Reading an interface: a 63-residue minibinder on a SpaA-type pilin protein

The target is the SpaA isopeptide-forming pilin-related protein from Prolixibacteraceae, a family of bacteria; the sequence shown may be only one domain of it. Pilin proteins are building blocks of the fibres that many bacteria display on their surface.

Target sequence: MKRFNLIAVLTLVLSIWSCTDEEYVKPAPQLQIAVISKYLTPIDGANVTLYNTENDLLMKTDPISTLQTDQAGQALFENLEEQRYFFYVEKDGLDNTSDVAATKNAIETGQRFEVVVKIATPIEY

The binder is a small protein with a short strand near its start, followed by two helices.

Starting binder sequence: QPERYEVENLEEFRREFMEYVEEMRRLLERAAERDPEVARELLERYERFYRFFMERMARAAAQ

Predicted complex (target, then binder):
């Protein structure tokens, strides 16, 4: 009886720790790029390339990854770091040089940013 | 699943949306009486961008 009481207490404590230790882990930062035309309609199949810095974007060096937008005009980047991101978006000779090319703020863990990006006739080389 | 969702440039997009709605209204008024095929095409464009806009507004409000 004394040993059963100790085993029951240990079992209960272990069960409590196991049940209470199912940790919710916030997802790493996510960035969704939604691509629109000059008519504000979504564009599928646009290429979206992420960069860590503005200089890497300008030089097109060390890209993080490239995704294509889906039929809803969206591309989702997951497993990012807590930082600002810079992006180049292009399709069929149109790009985002006349519109937004970066997040305003760093993305936090547990957060998804979306940036709506318009592509149009390039204005820079 | 992320805890928070933010459309970072929502205000800029909303401003462009409102300007475009105004222009689209003018185009639809002219097309509706003169060229039904153009009017139908403009309505289809409007529906796509309205849905796109309203989805983002709904996501932002749910946060």
């Amino acid at each position: 009886m004394k040993r059963f009481n100790l085993i029951a207490v240990l079992t209960l404590v272990l069960s409590i720790w196991s049940c209470t230790d199912e940790e919710y882990v916030k997802p790493a930062p996510q960035l969704q790029i939604a691509v629109i035309s000059k008519y504000l309609t979504p564009i599928d199949g646009a290429n979206v390339t992420l960069y860590n810095t503005e200089n890497d974007l300008l030089m097109k060096t060390d890209p993080i990854s490239t995704l294509q937008t889906d039929q809803a005009g969206q591309a989702l980047f997951e497993n990012l770091e807590e930082q600002r991101y810079f992006f180049y978006v292009e399709k069929d000779g149109l790009d985002n040089t006349s519109d937004v090319a970066a997040t305003k703020n760093a993305i936090e863990t547990g957060q998804r940013f979306e940036v709506v990006v318009k592509i149009a006739t390039p204005i820079e080389y | 699943q992320p805890e928070r969702y933010e459309v970072e440039n929502l205000e800029e997009f909303r401003r462009e949306f409102m300007e475009y709605v105004e222009e689209m209204r003018r185009l639809l008024e002219r097309a509706a009486e003169r060229d039904p095929e153009v009017a139908r095409e403009l309505l289809e464009r409007y529906e796509r961008f309205y849905r796109f806009f309203m989805e983002r507004m709904a996501r932002a409000a749910a946060q």

The site on the target combines strands and loops. Its strand residues include Gln30, Gln32, Ala34, Ile36, Gln74 and the run from Gln111 to Val116, with Lys118 just beyond. Loops supply Tyr24, Lys26, Pro27, the stretch from Tyr39 to Pro42, and Thr103 to Asn105. Nonpolar patches thus sit beside charged residues such as Lys104, Arg112, Glu114 and Lys118. The binder's strand pairs with the target's through backbone hydrogen bonds, while its helices cover Ala34, Ile36 and Leu40. The structures and the binding outcomes are all computed from models; none has been measured.

The first variant combines Glu3 to Ala, Arg4 to Gln, Tyr5 to His and Glu12 to Tyr on this binder, and it is predicted to bind the target far more loosely than the parent, the starting design. In the parent, Glu3 forms a salt bridge with target Lys26, Arg4 one with Glu108, and Glu12 one with Lys104, while Tyr5 hydrogen-bonds to Gln32 and Glu114. The model finds no dependable placement for the variant, so its new contacts cannot be read. Losing three charged side chains that face opposite charges probably hurts, but the four replacements are not separated. The parent stays.

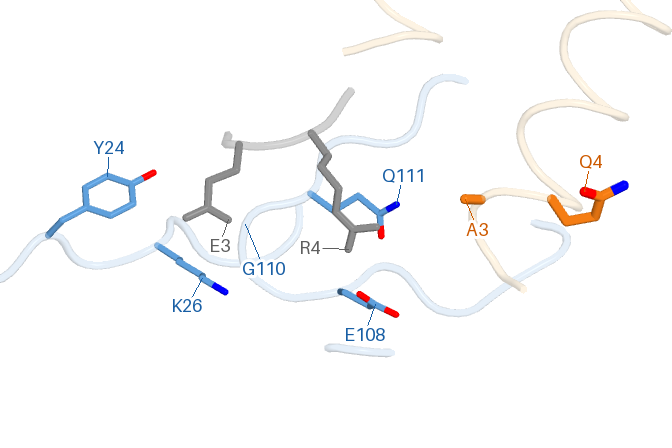
Glu3 to Ala and Arg4 to Gln, laid onto the parent's pose, near target residues Tyr24, Lys26, Glu108, Gly110 and Gln111; old side chains are gray, new ones orange and target residues blue. Each close-up shows one of several predicted models, with close polar atoms joined by dashes; only those that persist from model to model count as bonds in the text.

With Pro2 to Ala, Arg4 to Tyr, Glu6 to Ile and Phe52 to Tyr evaluated together, this binder is predicted to bind far more weakly than the parent. Pro2 touches target Gln111 and Arg112, and Glu6 lies against Phe113 while its backbone pairs with Arg112 and Glu114. On the second helix, Phe52 sits among Ala34, Ile36 and Pro42. Again no reliable pose emerges. Tyr adds a polar group where Phe52 meets nonpolar residues, a possible cost, though nothing here isolates it. The starting design remains the parent.

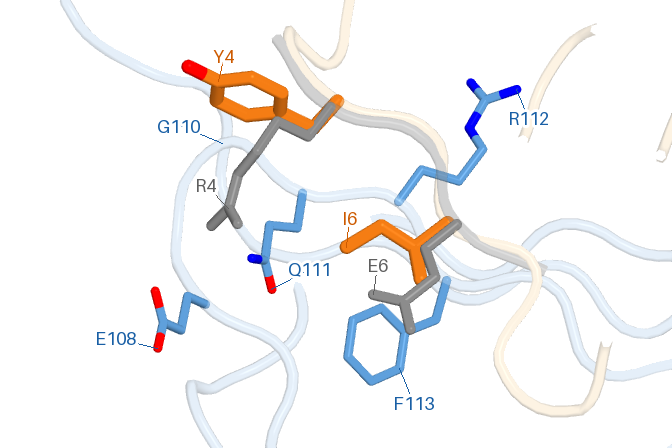
Arg4 to Tyr and Glu6 to Ile, near target residues Glu108, Gly110, Gln111, Arg112 and Phe113.

For Glu6 to Thr, made alone in the binder's strand, the reading is a probable gain in predicted affinity. Thr6 keeps the backbone hydrogen bonds with target Arg112 and Glu114 but gives up Glu6's contact with Phe113. Elsewhere, Arg48 gains a contact with Thr41, and Arg4 loses its salt bridge with Glu108. The contact list alone does not account for the gain; a smaller, uncharged side chain may simply suit this position better. This variant becomes the new parent.

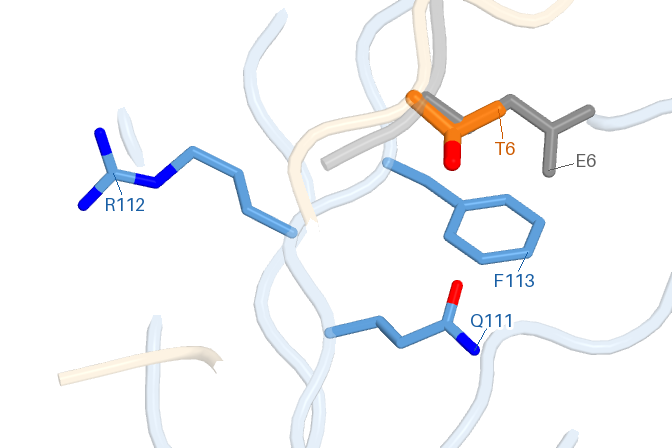
Glu6 to Thr, near target residues Gln111, Arg112 and Phe113.

Arg4 to Gln together with Arg45 to Val on this binder is predicted to bind the target far more loosely than the parent. Arg4 lies along target Gln111 and its backbone pairs with Arg112; Arg45, on the second helix, rests against Tyr39. The variant has no trustworthy pose. Both replacements remove a positive charge and shorten the side chain, which may weaken these contacts, but the loss cannot be assigned to either one. The Thr6 design is kept.

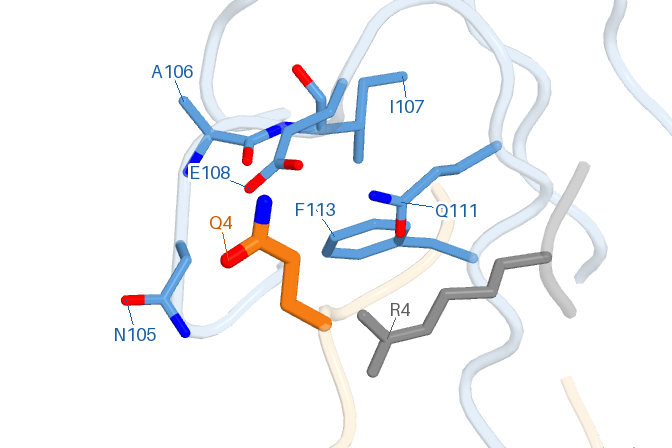
Arg4 to Gln, laid onto the parent's pose, near target residues Asn105, Ala106, Ile107, Glu108, Gln111 and Phe113.

With Thr6 to Gln evaluated, this binder is predicted to bind far more weakly than the parent. Thr6 contributes backbone hydrogen bonds with target Arg112 and Glu114, and the model cannot place the Gln6 version with any confidence. Gln is uncharged, as Thr is, but longer, so size is the likelier difficulty at this strand position. Thr6 stays in the parent.

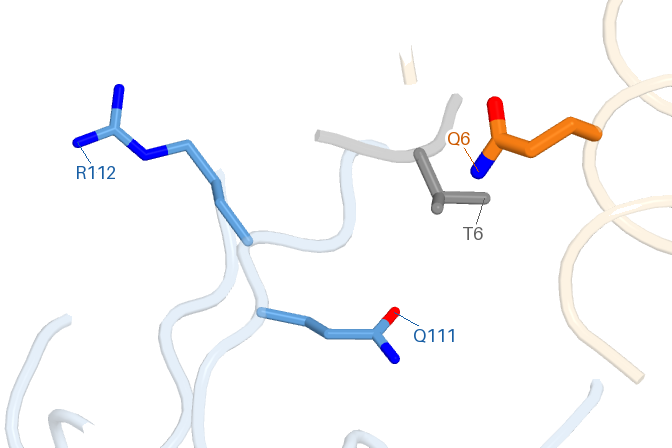
Thr6 to Gln, laid onto the parent's pose, near target residues Gln111 and Arg112.

For Gln1 to Met, at the binder's very first residue, the reading is a probable large loss in predicted affinity. In the parent, Gln1 makes only slight contact with target Tyr24 and Pro27. No firm pose is found for the Met1 version. So light a contact does not explain so large a drop, and the cause is best left open. The parent is unchanged.

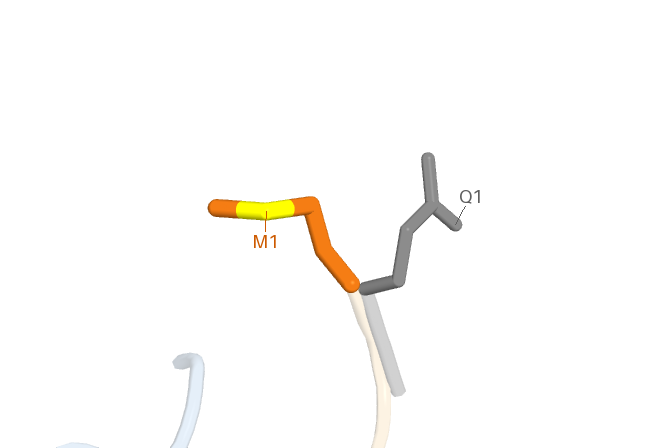
Gln1 to Met, with no target residue close enough to be drawn.

Phe49 to Met on the second helix of this binder is predicted to make it bind the target far more tightly than the parent. Phe49 touches target Leu40 and Thr41, whereas Met49 touches Leu40 alone. The shorter contact list does not explain the size of the gain. Met is still nonpolar, though, which suits a leucine neighbour, and it is more flexible than Phe's rigid ring. Met49 joins Thr6 in the new parent.

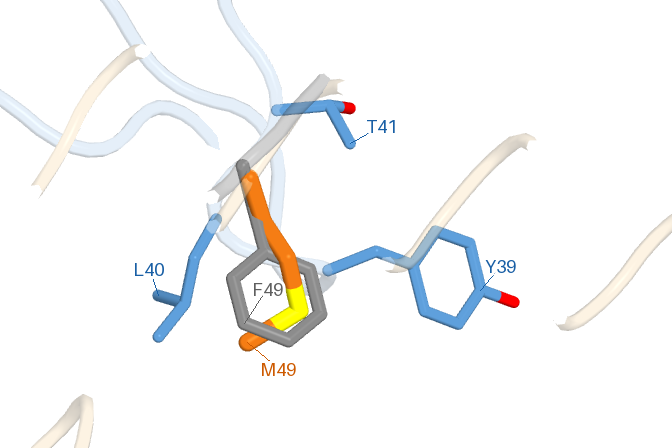
Phe49 to Met, near target residues Tyr39, Leu40 and Thr41.

With Val7 to His evaluated, this binder is predicted to bind far more weakly than the parent. Val7 sits in the strand, against target Glu114. The His7 version has no settled pose from which to read a replacement contact. His is larger and more polar than Val, and that probably suits this place poorly. The parent keeps Val7.

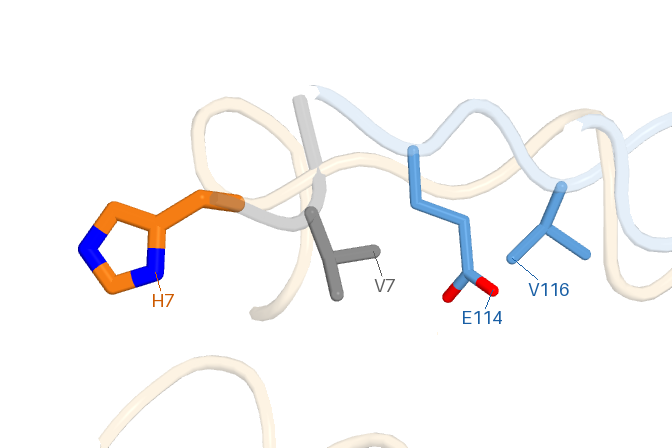
Val7 to His, laid onto the parent's pose, near target residues Glu114 and Val116.

For Arg48 to Glu, on the second helix, the reading is probably no real difference in predicted affinity. Arg48 makes slight contact with target Thr41 and Pro42; Glu48 lies against Thr41. Since neither target residue is charged, reversing the charge here plausibly costs little. The variant is not carried forward, and Arg48 remains.

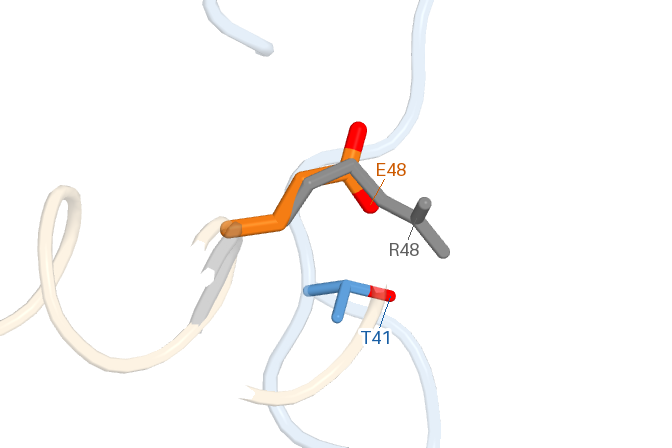
Arg48 to Glu, near target residue Thr41.

Gln1 to Phe with Phe13 to Val on this binder is predicted to bind the target more loosely than the parent. Phe1 gains contacts with target Pro27 and Gln30. On the first helix, Val13 still meets Ile36 and Val116 but no longer reaches Leu40, and Asn9 loses its contact with Val115. The smaller Val13 probably covers less of the nonpolar surface, though the pair leaves each replacement's share unknown. The parent stands.

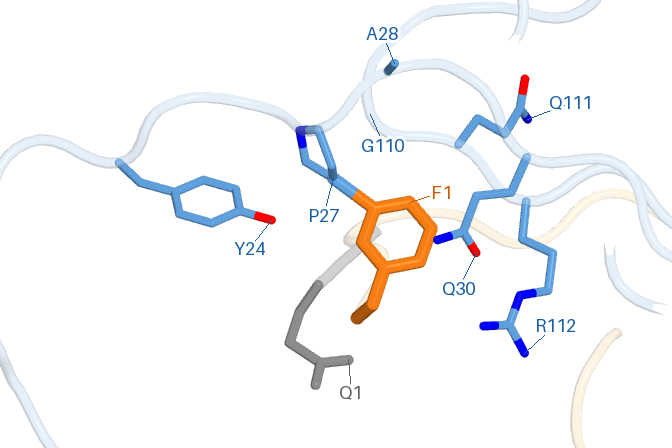
Gln1 to Phe, near target residues Tyr24, Pro27, Ala28, Gln30, Gly110, Gln111 and Arg112.

With Glu8 to Tyr evaluated, this binder is predicted to bind far more weakly than the parent. Glu8 is a busy residue: its side chain hydrogen-bonds to the backbone of target Lys104 and Asn105, its own backbone pairs with Glu114, and it also touches Thr103 and Phe113. The Tyr8 version yields no dependable pose. Tyr is bulkier and lacks the negative charge that suits a lysine neighbour, which probably explains the loss. Glu8 is retained.

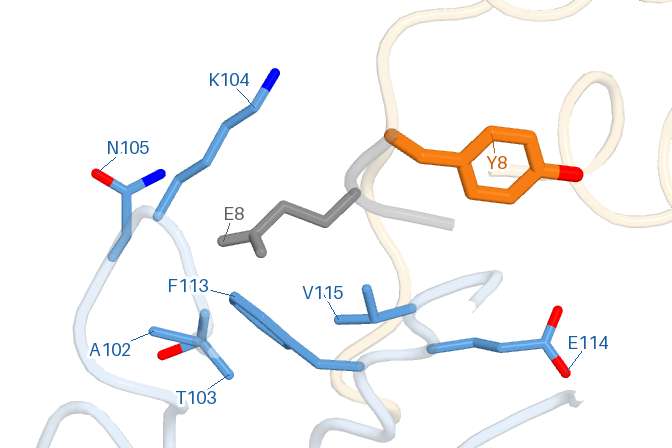
Glu8 to Tyr, laid onto the parent's pose, near target residues Ala102, Thr103, Lys104, Asn105, Phe113, Glu114 and Val115.

For Glu16 to Met, on the first helix, the reading is probably no real difference in predicted affinity. Glu16 forms a salt bridge with target Lys118; Met16 rests against the same lysine without one. Contact with the long side chain of Lys118 may make up for the lost charge pairing. The parent continues with Glu16.

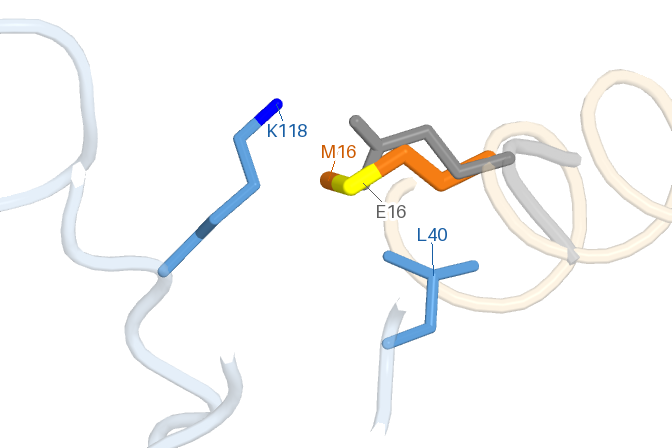
Glu16 to Met, near target residues Leu40 and Lys118.

Glu8 to Asp, Glu16 to Asp, Tyr20 to Gln and Arg56 to Tyr, combined on this binder, are predicted to make it bind the target far more loosely than the parent. Asp8 keeps its links to target Lys104 and Glu114 but loses Asn105, Thr103 and Phe113. Asp16 holds the salt bridge with Lys118, and Gln20 touches Tyr39 and Leu40 just as Tyr20 does. Tyr56 gives up Arg56's hydrogen bond to Gln74 and salt bridge with Glu114. Losing that positive charge opposite Glu114 is a likely contributor, but the four replacements are not separated. None is carried forward.

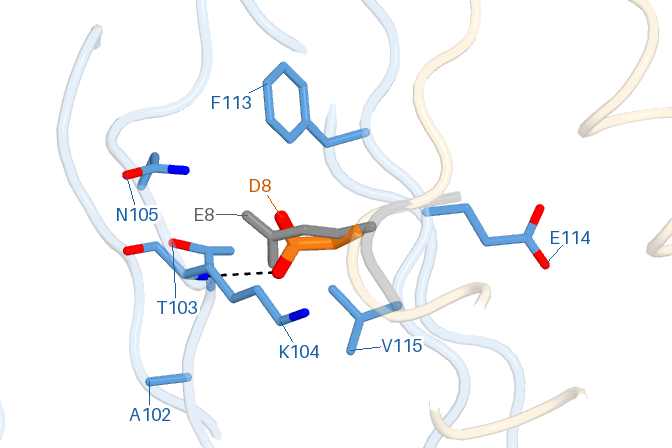
Glu8 to Asp, near target residues Ala102, Thr103, Lys104, Asn105, Phe113, Glu114 and Val115.

With Arg4 to Thr and Ala60 to Leu evaluated together, this binder is predicted to bind more strongly than the parent. Thr4 loses the contact with target Gln111 but pairs through its backbone with both Gly110 and Arg112. Residue 60 has no lasting contact with the target before or after. Elsewhere, Pro2 reaches Gln30, while Tyr5 loses its hydrogen bond to Gln32 and Arg59 now lies near the like-charged Arg112. These mixed changes do not explain the gain, and neither replacement can claim it. Thr4 and Leu60 enter the parent.

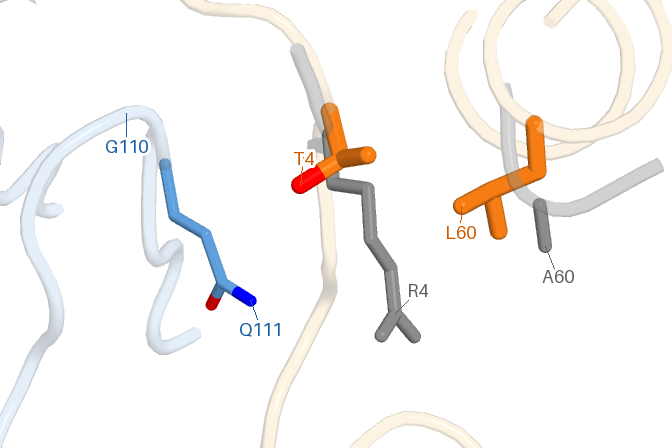
Arg4 to Thr and Ala60 to Leu, near target residues Gly110 and Gln111.

For Gln1 to Ser, Thr4 to Arg, Tyr20 to Gln and Met24 to Glu, the reading is a probable gain in predicted affinity over the parent. Ser1 makes only slight contact with target Pro27. Arg4, restored, keeps the backbone pairing with Gly110 and Arg112 and again touches Gln111. Gln20 holds Tyr39 and Leu40, and Glu24 just meets Tyr39. Against this, Glu8 loses Phe113, Phe13 loses Ile36, and Glu16 now lies near the like-charged Asp99. The longer Arg4 may help by reaching Gln111, but the credit cannot be divided. All four replacements pass into the new parent.

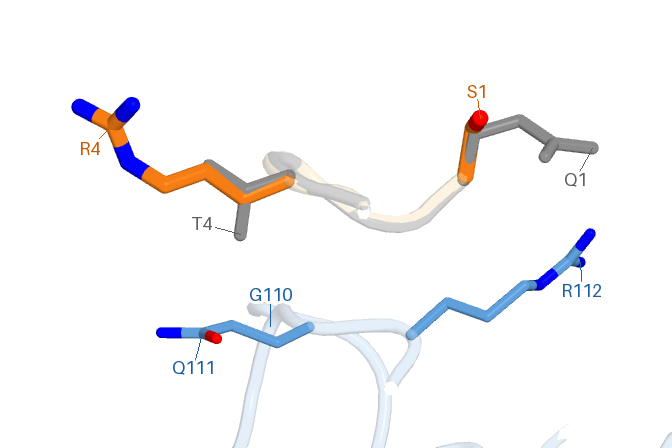
Thr4 to Arg and Gln1 to Ser, near target residues Gly110, Gln111 and Arg112.

Val7 to Arg on this binder is predicted to make it bind the target far more loosely than the parent. Val7 now makes light contact with target Glu114 and Val116. An arginine might be expected to welcome Glu114, yet no credible pose is found. A long, charged side chain is probably a poor substitute for a compact nonpolar one here. Val7 stays.

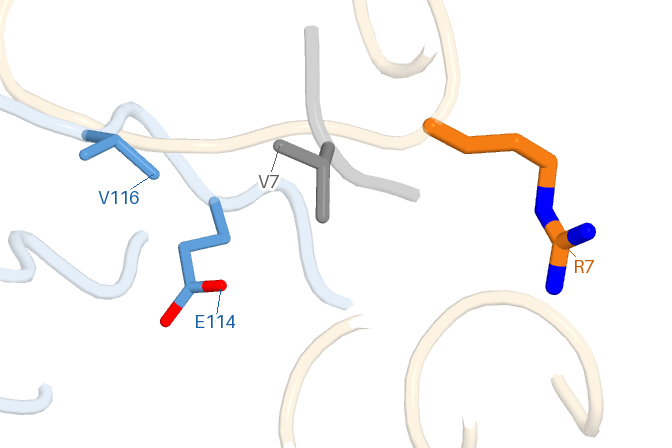
Val7 to Arg, laid onto the parent's pose, near target residues Glu114 and Val116.

With Glu8 to Ala evaluated, this binder is predicted to bind far more weakly than the parent. Glu8 still bonds through its side chain to the backbone of target Lys104 and Asn105. Ala has no polar group to replace those bonds and no charge to offer Lys104, which probably accounts for the loss; the model gives no firm pose. The parent is unchanged.

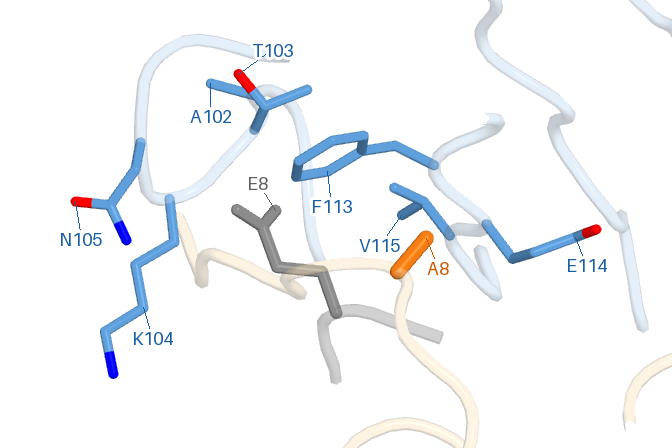
Glu8 to Ala, near target residues Ala102, Thr103, Lys104, Asn105, Phe113, Glu114 and Val115.

The overall best is therefore the design carrying Ser1, Thr6, Gln20, Glu24, Met49 and Leu60, with Arg4 as at the start. It is predicted to bind far more tightly than the starting design, and its modelled interface is a confident one.

Final binder sequence: SPERYTVENLEEFRREFMEQVEEERRLLERAAERDPEVARELLERYERMYRFFMERMARLAAQ

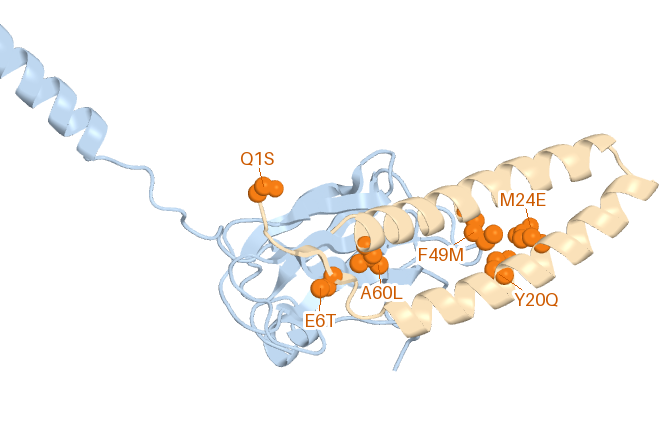
The whole final complex, with the target pale blue, the binder pale orange, and the side chains that differ from the start shown as orange spheres.

What this target wants, so far as the predictions show, is first a well-formed binder strand. Residues 3 to 8 pair through their backbones with target Gly110, Arg112 and Glu114, and the side chains there are tightly constrained. Position 6 favors compact, uncharged Thr over Glu or the longer Gln. Position 7 favors Val, and both His and Arg are predicted to be costly. Position 8 favors Glu, whose side chain holds the backbone of Lys104 and Asn105; Tyr and Ala each fare far worse alone, and Asp appears only in a losing combination.

The second helix needs a nonpolar side chain at position 49 against Leu40, with Met strongly favored over Phe. Phe13 and Phe52 cover nonpolar target surface, and Arg56 faces Glu114. Keeping them is prudent, though their replacements were tried only in combinations.

Other positions are more forgiving. Glu16 can become Met, and Arg48 can become Glu, with little predicted change. Position 4 appears in improved designs as both Arg and Thr, while Gln and Tyr occur there only in losing groups, so its preference is unsettled. Gln20 occurs in both a losing and a winning group. Position 1 is a caution: Met is predicted to be costly despite the slight contact there, and Ser is accepted within a winning group.

The predictions therefore favor guarding the strand, matching charge at Lys104, and keeping the Leu40 contact nonpolar. They advise against bulky or charged side chains at position 7, longer ones at position 6, and any loss of Glu8.